The target is Rpo11, a subunit of archaeal RNA polymerase: MKVKVVENKTNELKVELDDSTICEALRKELWEDKALVQASYSRKHPIENPILLIQTEGKSAKKALQDAVARLEKKNDEFAKALKAAVK

The starting binder is a nanobody, numbered sequentially along its chain: QVQLVESGGGLVQAGGSLRLSCAASGSIGSINAMGWYRQAPGKQRELVAAIGRRGTRFYADSVKGRFTISRDNAKNTVYLQMNSLKPGDTAVYYCNLKEKSSDRNIEYWGQGTQVTVSS

The predicted pose of the binder on its target:
Amino acid sequence: MKVKVVENKTNELKVELDDSTICEALRKELWEDKALVQASYSRKHPIENPILLIQTEGKSAKKALQDAVARLEKKNDEFAKALKAAVK
Amino acid sequence: QVQLVESGGGLVQAGGSLRLSCAASGSIGSINAMGWYRQAPGKQRELVAAIGRRGTRFYADSVKGRFTISRDNAKNTVYLQMNSLKPGDTAVYYCNLKEKSSDRNIEYWGQGTQVTVSS
Repeated sequence: MKVKVVENKTNELKVELDDSTICEALRKELWEDKALVQASYSRKHPIENPILLIQTEGKSAKKALQDAVARLEKKNDEFAKALKAAVK
Repeated sequence: QVQLVESGGGLVQAGGSLRLSCAASGSIGSINAMGWYRQAPGKQRELVAAIGRRGTRFYADSVKGRFTISRDNAKNTVYLQMNSLKPGDTAVYYCNLKEKSSDRNIEYWGQGTQVTVSS
């Protein structure tokens, strides 16, 4: 998976991702953050990579993205543990 | 539970102006952010402008200097002043509201208002 930073301002971050599923998961997780003003993604053409736009207030956009990633990692670990117990 | 009603769309000649309004009604908690998105036929919905609780404003590059977002917190209303309109601004414009509380984050969308800019 590749990540390309298109815009990097303190309160506005644009990141190109090569996975639409990860992009949507990050967008939904970002909406959990009180500092978030907007999180959305779009493509110029259907076959191009999505660009995730993150706008924040009171916390940097970078920090908000890092926090969203950390929450997803925790959720993934919790699911892996629960699945192992259930399937065993 | 929260309803967003957009108004102010219509047909306008290139170079003209329109002002969109979006009023939030219903049982509203703490409003953290409000914004405007647009979608032209055959294109993805794109962010146009956003305004946060502290009044920080964000604009898409394509509208910067021409559009102004503002909010009236007493009326739970967000505005988009659109000046120097171009045919490329033709789209359905959607209002967006983000409600934040200790228990939940809820995103609300309006039904959209058509803006058509003729050359």

The site on Rpo11 spans a helix bearing Arg27, Trp31 and Glu32, strands bearing Val37, Gln38 and Gln55, and loops bearing Lys34 and Glu57. All structures and binding changes here are computed, not measured. Each round mutates the baseline, the best design so far.

## Round 1: Phe58

Set against the baseline, leucine in place of Phe58 gives weaker predicted binding. This CDR2 ring rests on the target's Asn11, Glu12, Val37 and Gln55. The variant has no reliable pose, perhaps because leucine cannot cover so broad a patch.

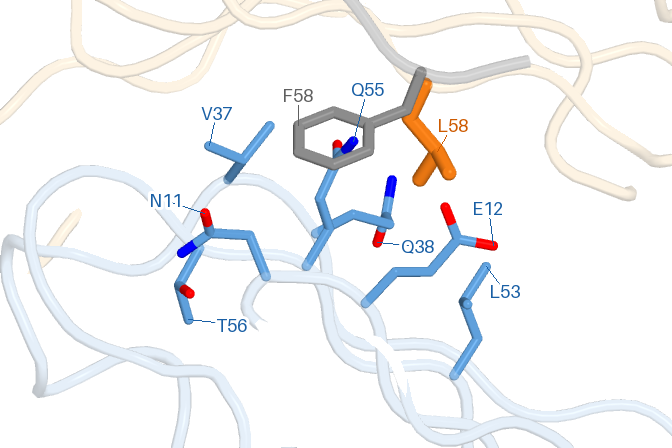
Leucine at 58 near the target's Asn11, Val37 and Gln55, with the old side chain gray, the new orange and target residues blue. Here and below, any dashes link polar atoms that lie close in one sampled model; the text follows the consensus of the predictions, so the two can differ.

## Round 2: Thr56

Given asparagine in place of Thr56, the binder is predicted to bind worse. This CDR2 threonine hydrogen-bonds to the target's Glu57 through both backbone and side chain. Asparagine's longer reach may spoil that geometry, though its placement is uncertain.

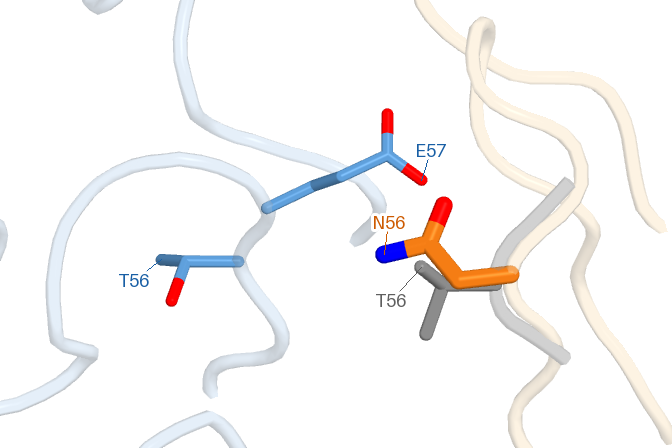
Asparagine at 56, overlaid on the earlier pose, near the target's Glu57.

## Round 3: CDR1 and CDR2

With histidine in place of Asn32, serine of Arg54, leucine of Gly55 and methionine of Phe58, predicted affinity is lower. Arg54's contact with the target's Glu57 and Phe58's packing are both at stake, but the pose is unresolved and no single mutation can be blamed.

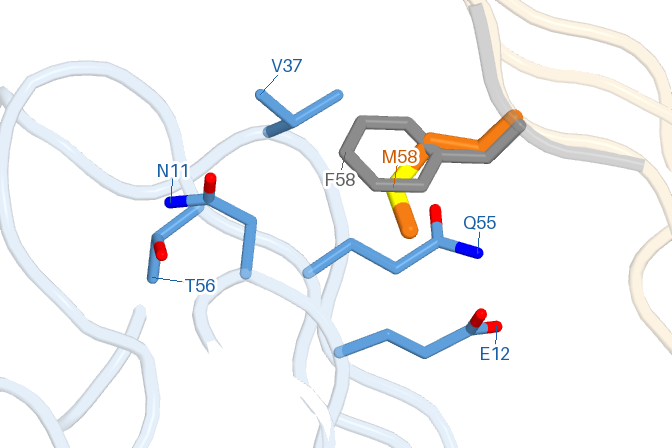
Methionine at 58, overlaid on the earlier pose, near the target's Val37 and Gln55.

## Round 4: Ile106

Alanine in place of Ile106 is indistinguishable from the baseline in predicted binding. Neither side chain at this CDR3 position steadily touches the target, although neighboring Asn105 stops packing on the target's Glu32. Isoleucine stays.

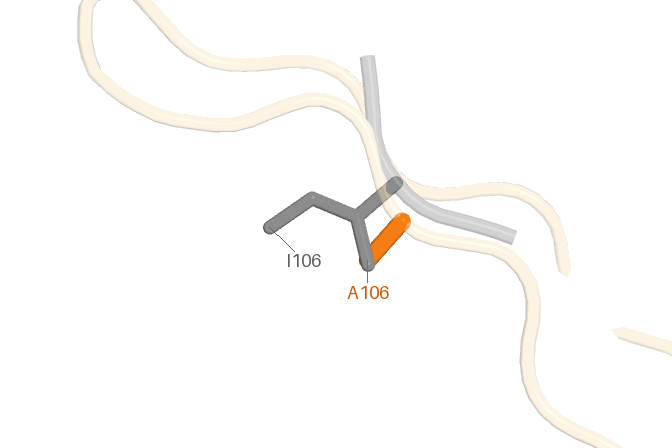
Alanine at 106, with no target residue close enough to draw.

## Round 5: CDR1 and CDR2

Give the binder tyrosine in place of both Asn32 and Arg54, phenylalanine of Ile51 and valine of Thr56, and it is expected to bind far worse. No dependable pose emerges. Valine lacks threonine's hydroxyl for bonding to the target's Glu57, but the added rings could also be responsible.

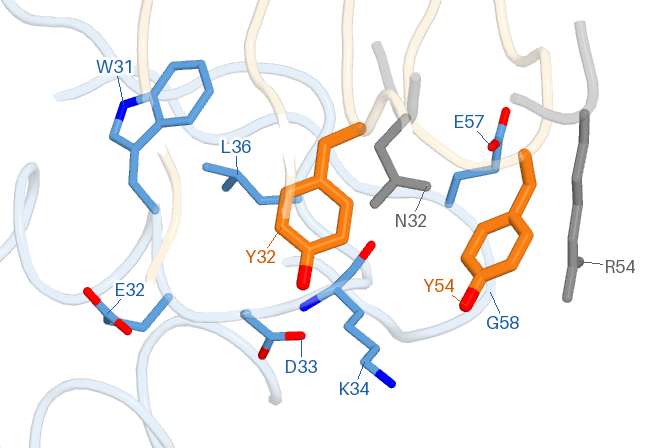
Tyrosines at 32 and 54, overlaid on the earlier pose, with the target's Lys34 and Glu57.

## Round 6: CDR2 and CDR3

With asparagine in place of Arg54, lysine of Thr56, threonine of Asn96 and arginine of Lys100, modelled affinity is far lower. The original residues engage the target's Glu57, Gln38 and Lys34. Disturbing them together leaves no trustworthy pose or identifiable culprit.

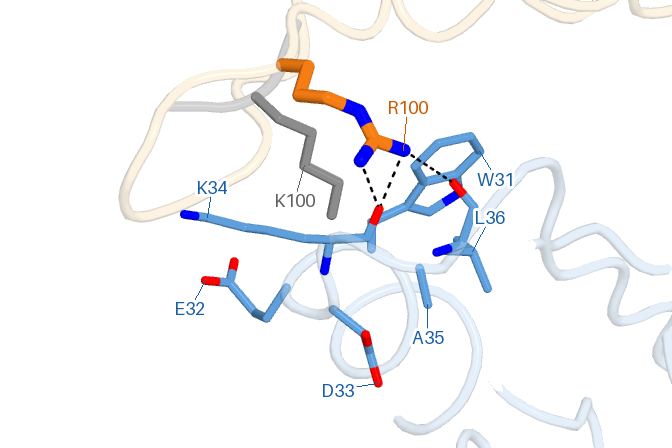
Arginine at 100 near the target's Asp33 and Lys34.

## Round 7: Lys98

Compared with the baseline, leucine in place of Lys98 has superior predicted binding. This CDR3 position loses a hydrogen bond to the backbone of the target's Asp33 but still packs on Trp31, whose ring plausibly prefers a nonpolar neighbor. The binder's Gly55 also gains a backbone hydrogen bond to Glu57. Leu98 joins the baseline.

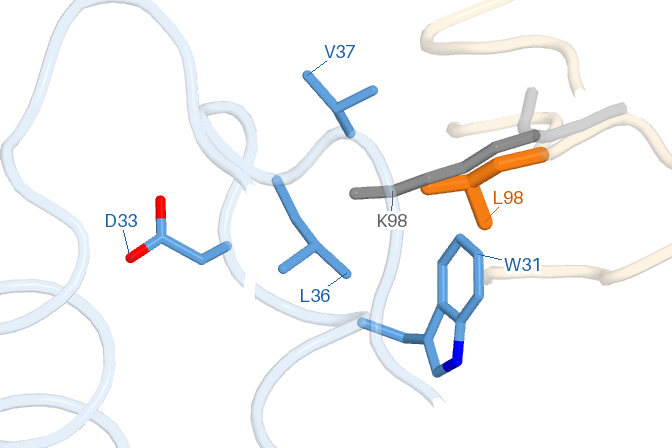
Leucine at 98 beside the target's Trp31.

## Round 8: Lys100

If given methionine in place of Lys100, the binder is expected to bind worse. Both side chains lie against the target's Lys34. The losses appear elsewhere: the binder's Glu107 drops its salt bridge to the target's Arg27, and its Gln44 stops packing on Arg43, suggesting a shifted fit.

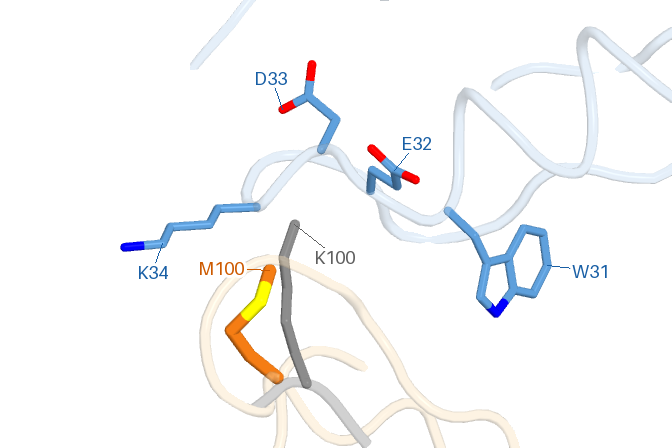
Methionine at 100 near the target's Trp31 and Lys34.

## Round 9: All three loops

With serine in place of Ala33, leucine of Arg54, isoleucine of Phe58 and tyrosine of Asp103, computed affinity is far lower. The first three originally touch the target around Val37 and Glu57, while Asp103 has no steady partner. The variant's pose is too uncertain to separate their effects.

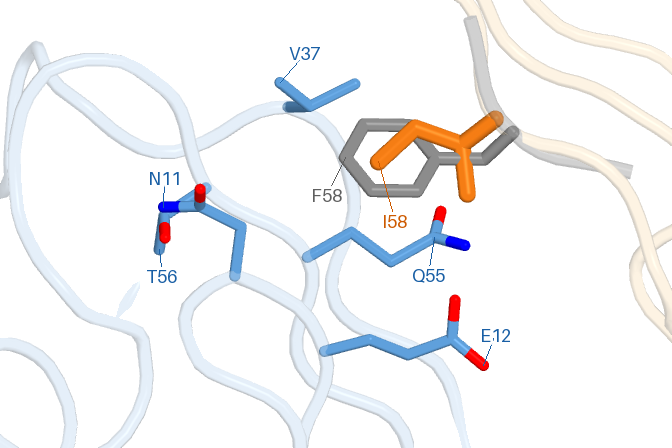
Isoleucine at 58 near the target's Val37 and Gln55.

## Round 10: Arg104

Against the baseline, tyrosine in place of Arg104 is far inferior in predicted binding. This CDR3 arginine has no lasting target contact and the variant has no reliable pose, so contacts do not explain the drop.

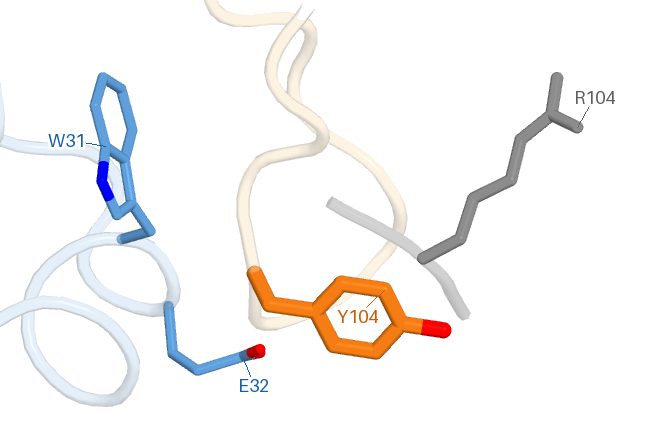
Tyrosine at 104, overlaid on the earlier pose, near the target's Trp31 and Glu32.

## Round 11: Phe58

With aspartate in place of Phe58, the binder is predicted to bind far worse. The model cannot place it convincingly. Aspartate removes the ring and would bring negative charge near the target's Glu12, both plausible costs.

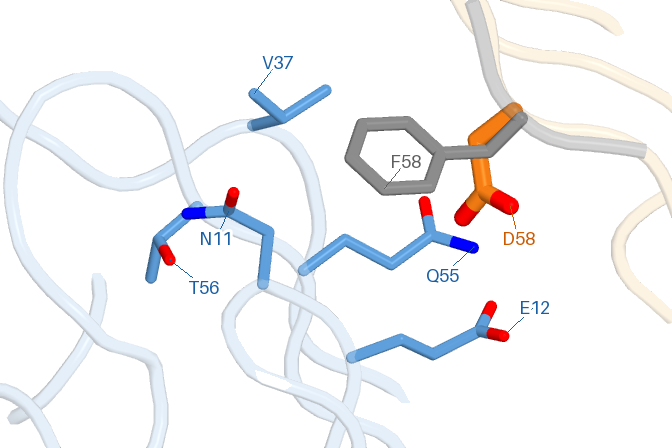
Aspartate at 58, overlaid on the earlier pose, near the target's Glu12 and Val37.

## Round 12: Phe58

With isoleucine alone in place of Phe58, predicted affinity is far lower, and the pose is again unsettled. Since leucine also loses ground, hydrophobicity seems insufficient here: the patch around the target's Val37 and Gln55 appears to favor a broad, flat ring.

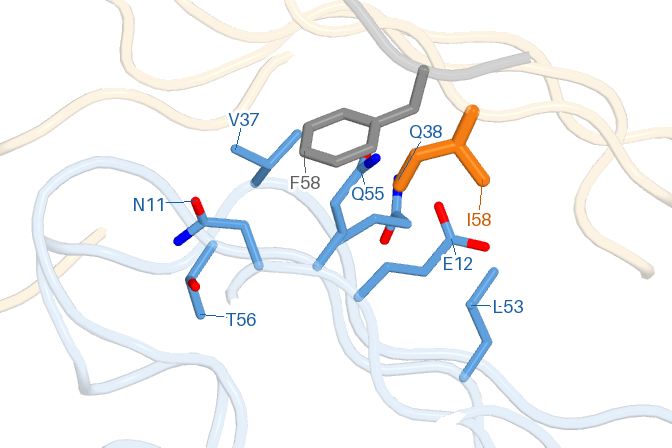
Isoleucine at 58 near the target's Asn11, Val37 and Gln55.

## Round 13: Glu107

Aspartate in place of Glu107 falls far below the baseline in predicted binding. This CDR3 glutamate forms a salt bridge with the target's Arg27 and leans on Trp31. Aspartate keeps the charge but may be too short to do both; no clear pose confirms this.

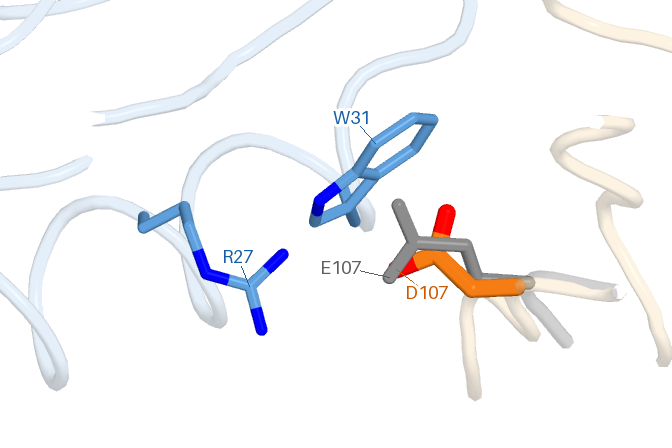
Aspartate at 107, overlaid on the earlier pose, near the target's Arg27 and Trp31.

## Round 14: CDR1 and CDR3

Given serine in place of both Ile31 and Ala33, methionine of Lys100 and proline of Asn105, the binder is predicted to bind better. Ser31 newly touches the target's Lys34, and Ser33 adds a hydrogen bond to the backbone of Val37. Met100 spreads from the target's Lys34 onto Trp31, Asp33 and Leu36. Pro105 keeps contact with Trp31 but not Glu32, and the binder's Gly55 loses its bond to Glu57.

All four are carried forward, with none individually credited. Met100 alone was unfavorable, so its effect may depend on its companions.

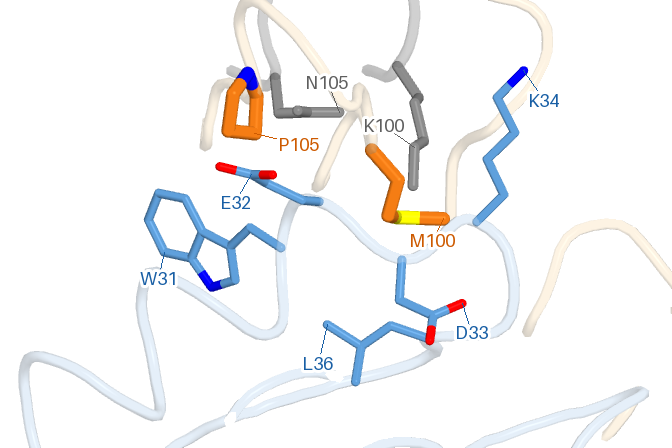
Methionine at 100 and proline at 105 near the target's Trp31, Lys34 and Leu36.

## Round 15: Gly29

With serine in place of Gly29, modelled affinity is lower. Neither residue holds a target contact. The binder's Ser31 leaves the target's Lys34 while its Leu98 gains contact with Gln38, so glycine's flexibility may help position CDR1.

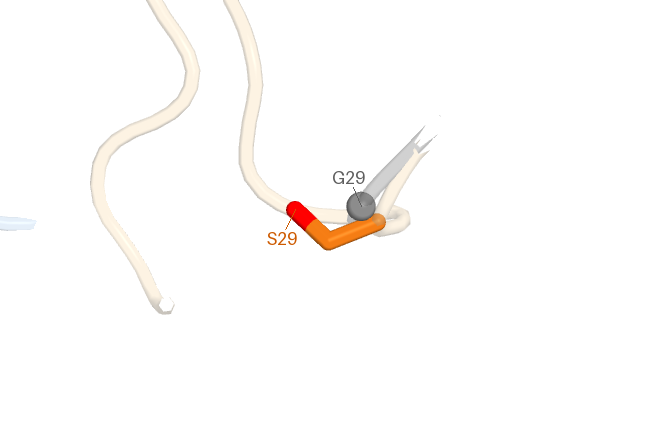
Serine at 29, with no target residue close enough to draw.

## Round 16: Met34

Set beside the baseline, tyrosine in place of Met34 shows superior predicted binding. The methionine in CDR1 has no steady target contact, tyrosine only grazes the target's Gln38, and the binder's Met100 loses contact with Asp33. These contacts do not account for the gain, which may be indirect. Tyr34 is kept.

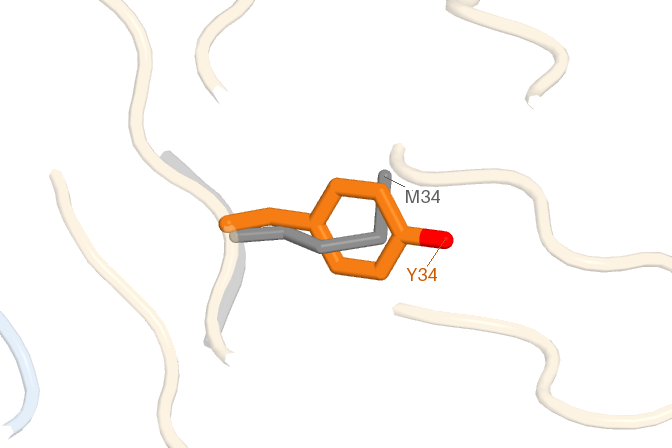
Tyrosine at 34, with no target residue close enough to draw.

## Round 17: Pro105

If given glutamate in place of Pro105, the binder is expected to bind far worse. Both residues here pack on the target's Trp31 and Glu32, but glutamate sets like charges side by side. Repulsion, perhaps with lost proline rigidity, seems to outweigh the binder's gains: Arg53 bonds to the backbone of the target's Lys34, and Met100 adds packing on Trp31 and Asp33.

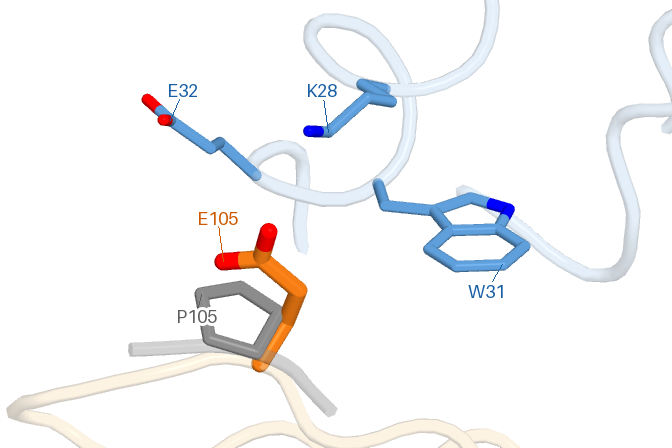
Glutamate at 105 near the target's Trp31 and Glu32.

## What the target wants

The best design carries Ser31, Ser33, Tyr34, Leu98, Met100 and Pro105. It is predicted to bind far better than the start, with moderate confidence in its interface: QVQLVESGGGLVQAGGSLRLSCAASGSIGSSNSYGWYRQAPGKQRELVAAIGRRGTRFYADSVKGRFTISRDNAKNTVYLQMNSLKPGDTAVYYCNLLEMSSDRPIEYWGQGTQVTVSS

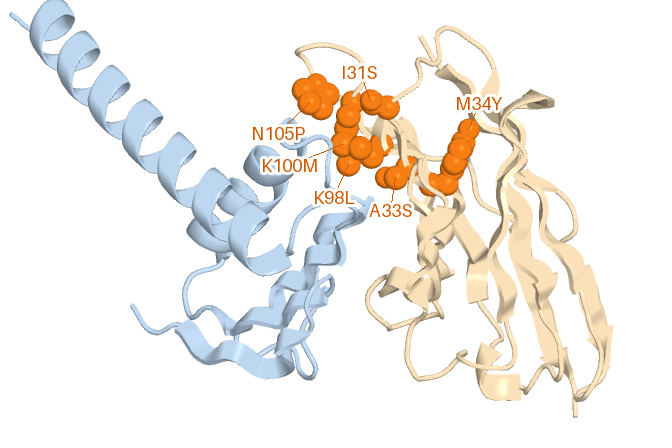
The final complex, with the target pale blue, the binder pale orange and the mutated side chains as orange spheres.

The predictions favor keeping the binder's Phe58 over the target's Val37 and Gln55, its Thr56 hydrogen-bonded to Glu57, and its full-length Glu107 reaching Arg27. The binder's Tyr37 and Asn96 hydrogen-bond to the target's Gln38, and its Arg53 and Arg54 backbones hold Glu57, though none was tested alone.

Beside the target's Trp31, the predictions favor nonpolar leucine at binder position 98. Met100 and Pro105 are favored only as part of a tested set with Ser31 and Ser33, the latter bonding to the target's Val37 backbone.

The predictions disfavor smaller side chains at binder position 58, shortening Glu107, and an acid at 105 beside the target's Glu32. Residues with little direct contact also deserve care: the predictions prefer the binder's Gly29, Tyr34 and Arg104 to the alternatives tried.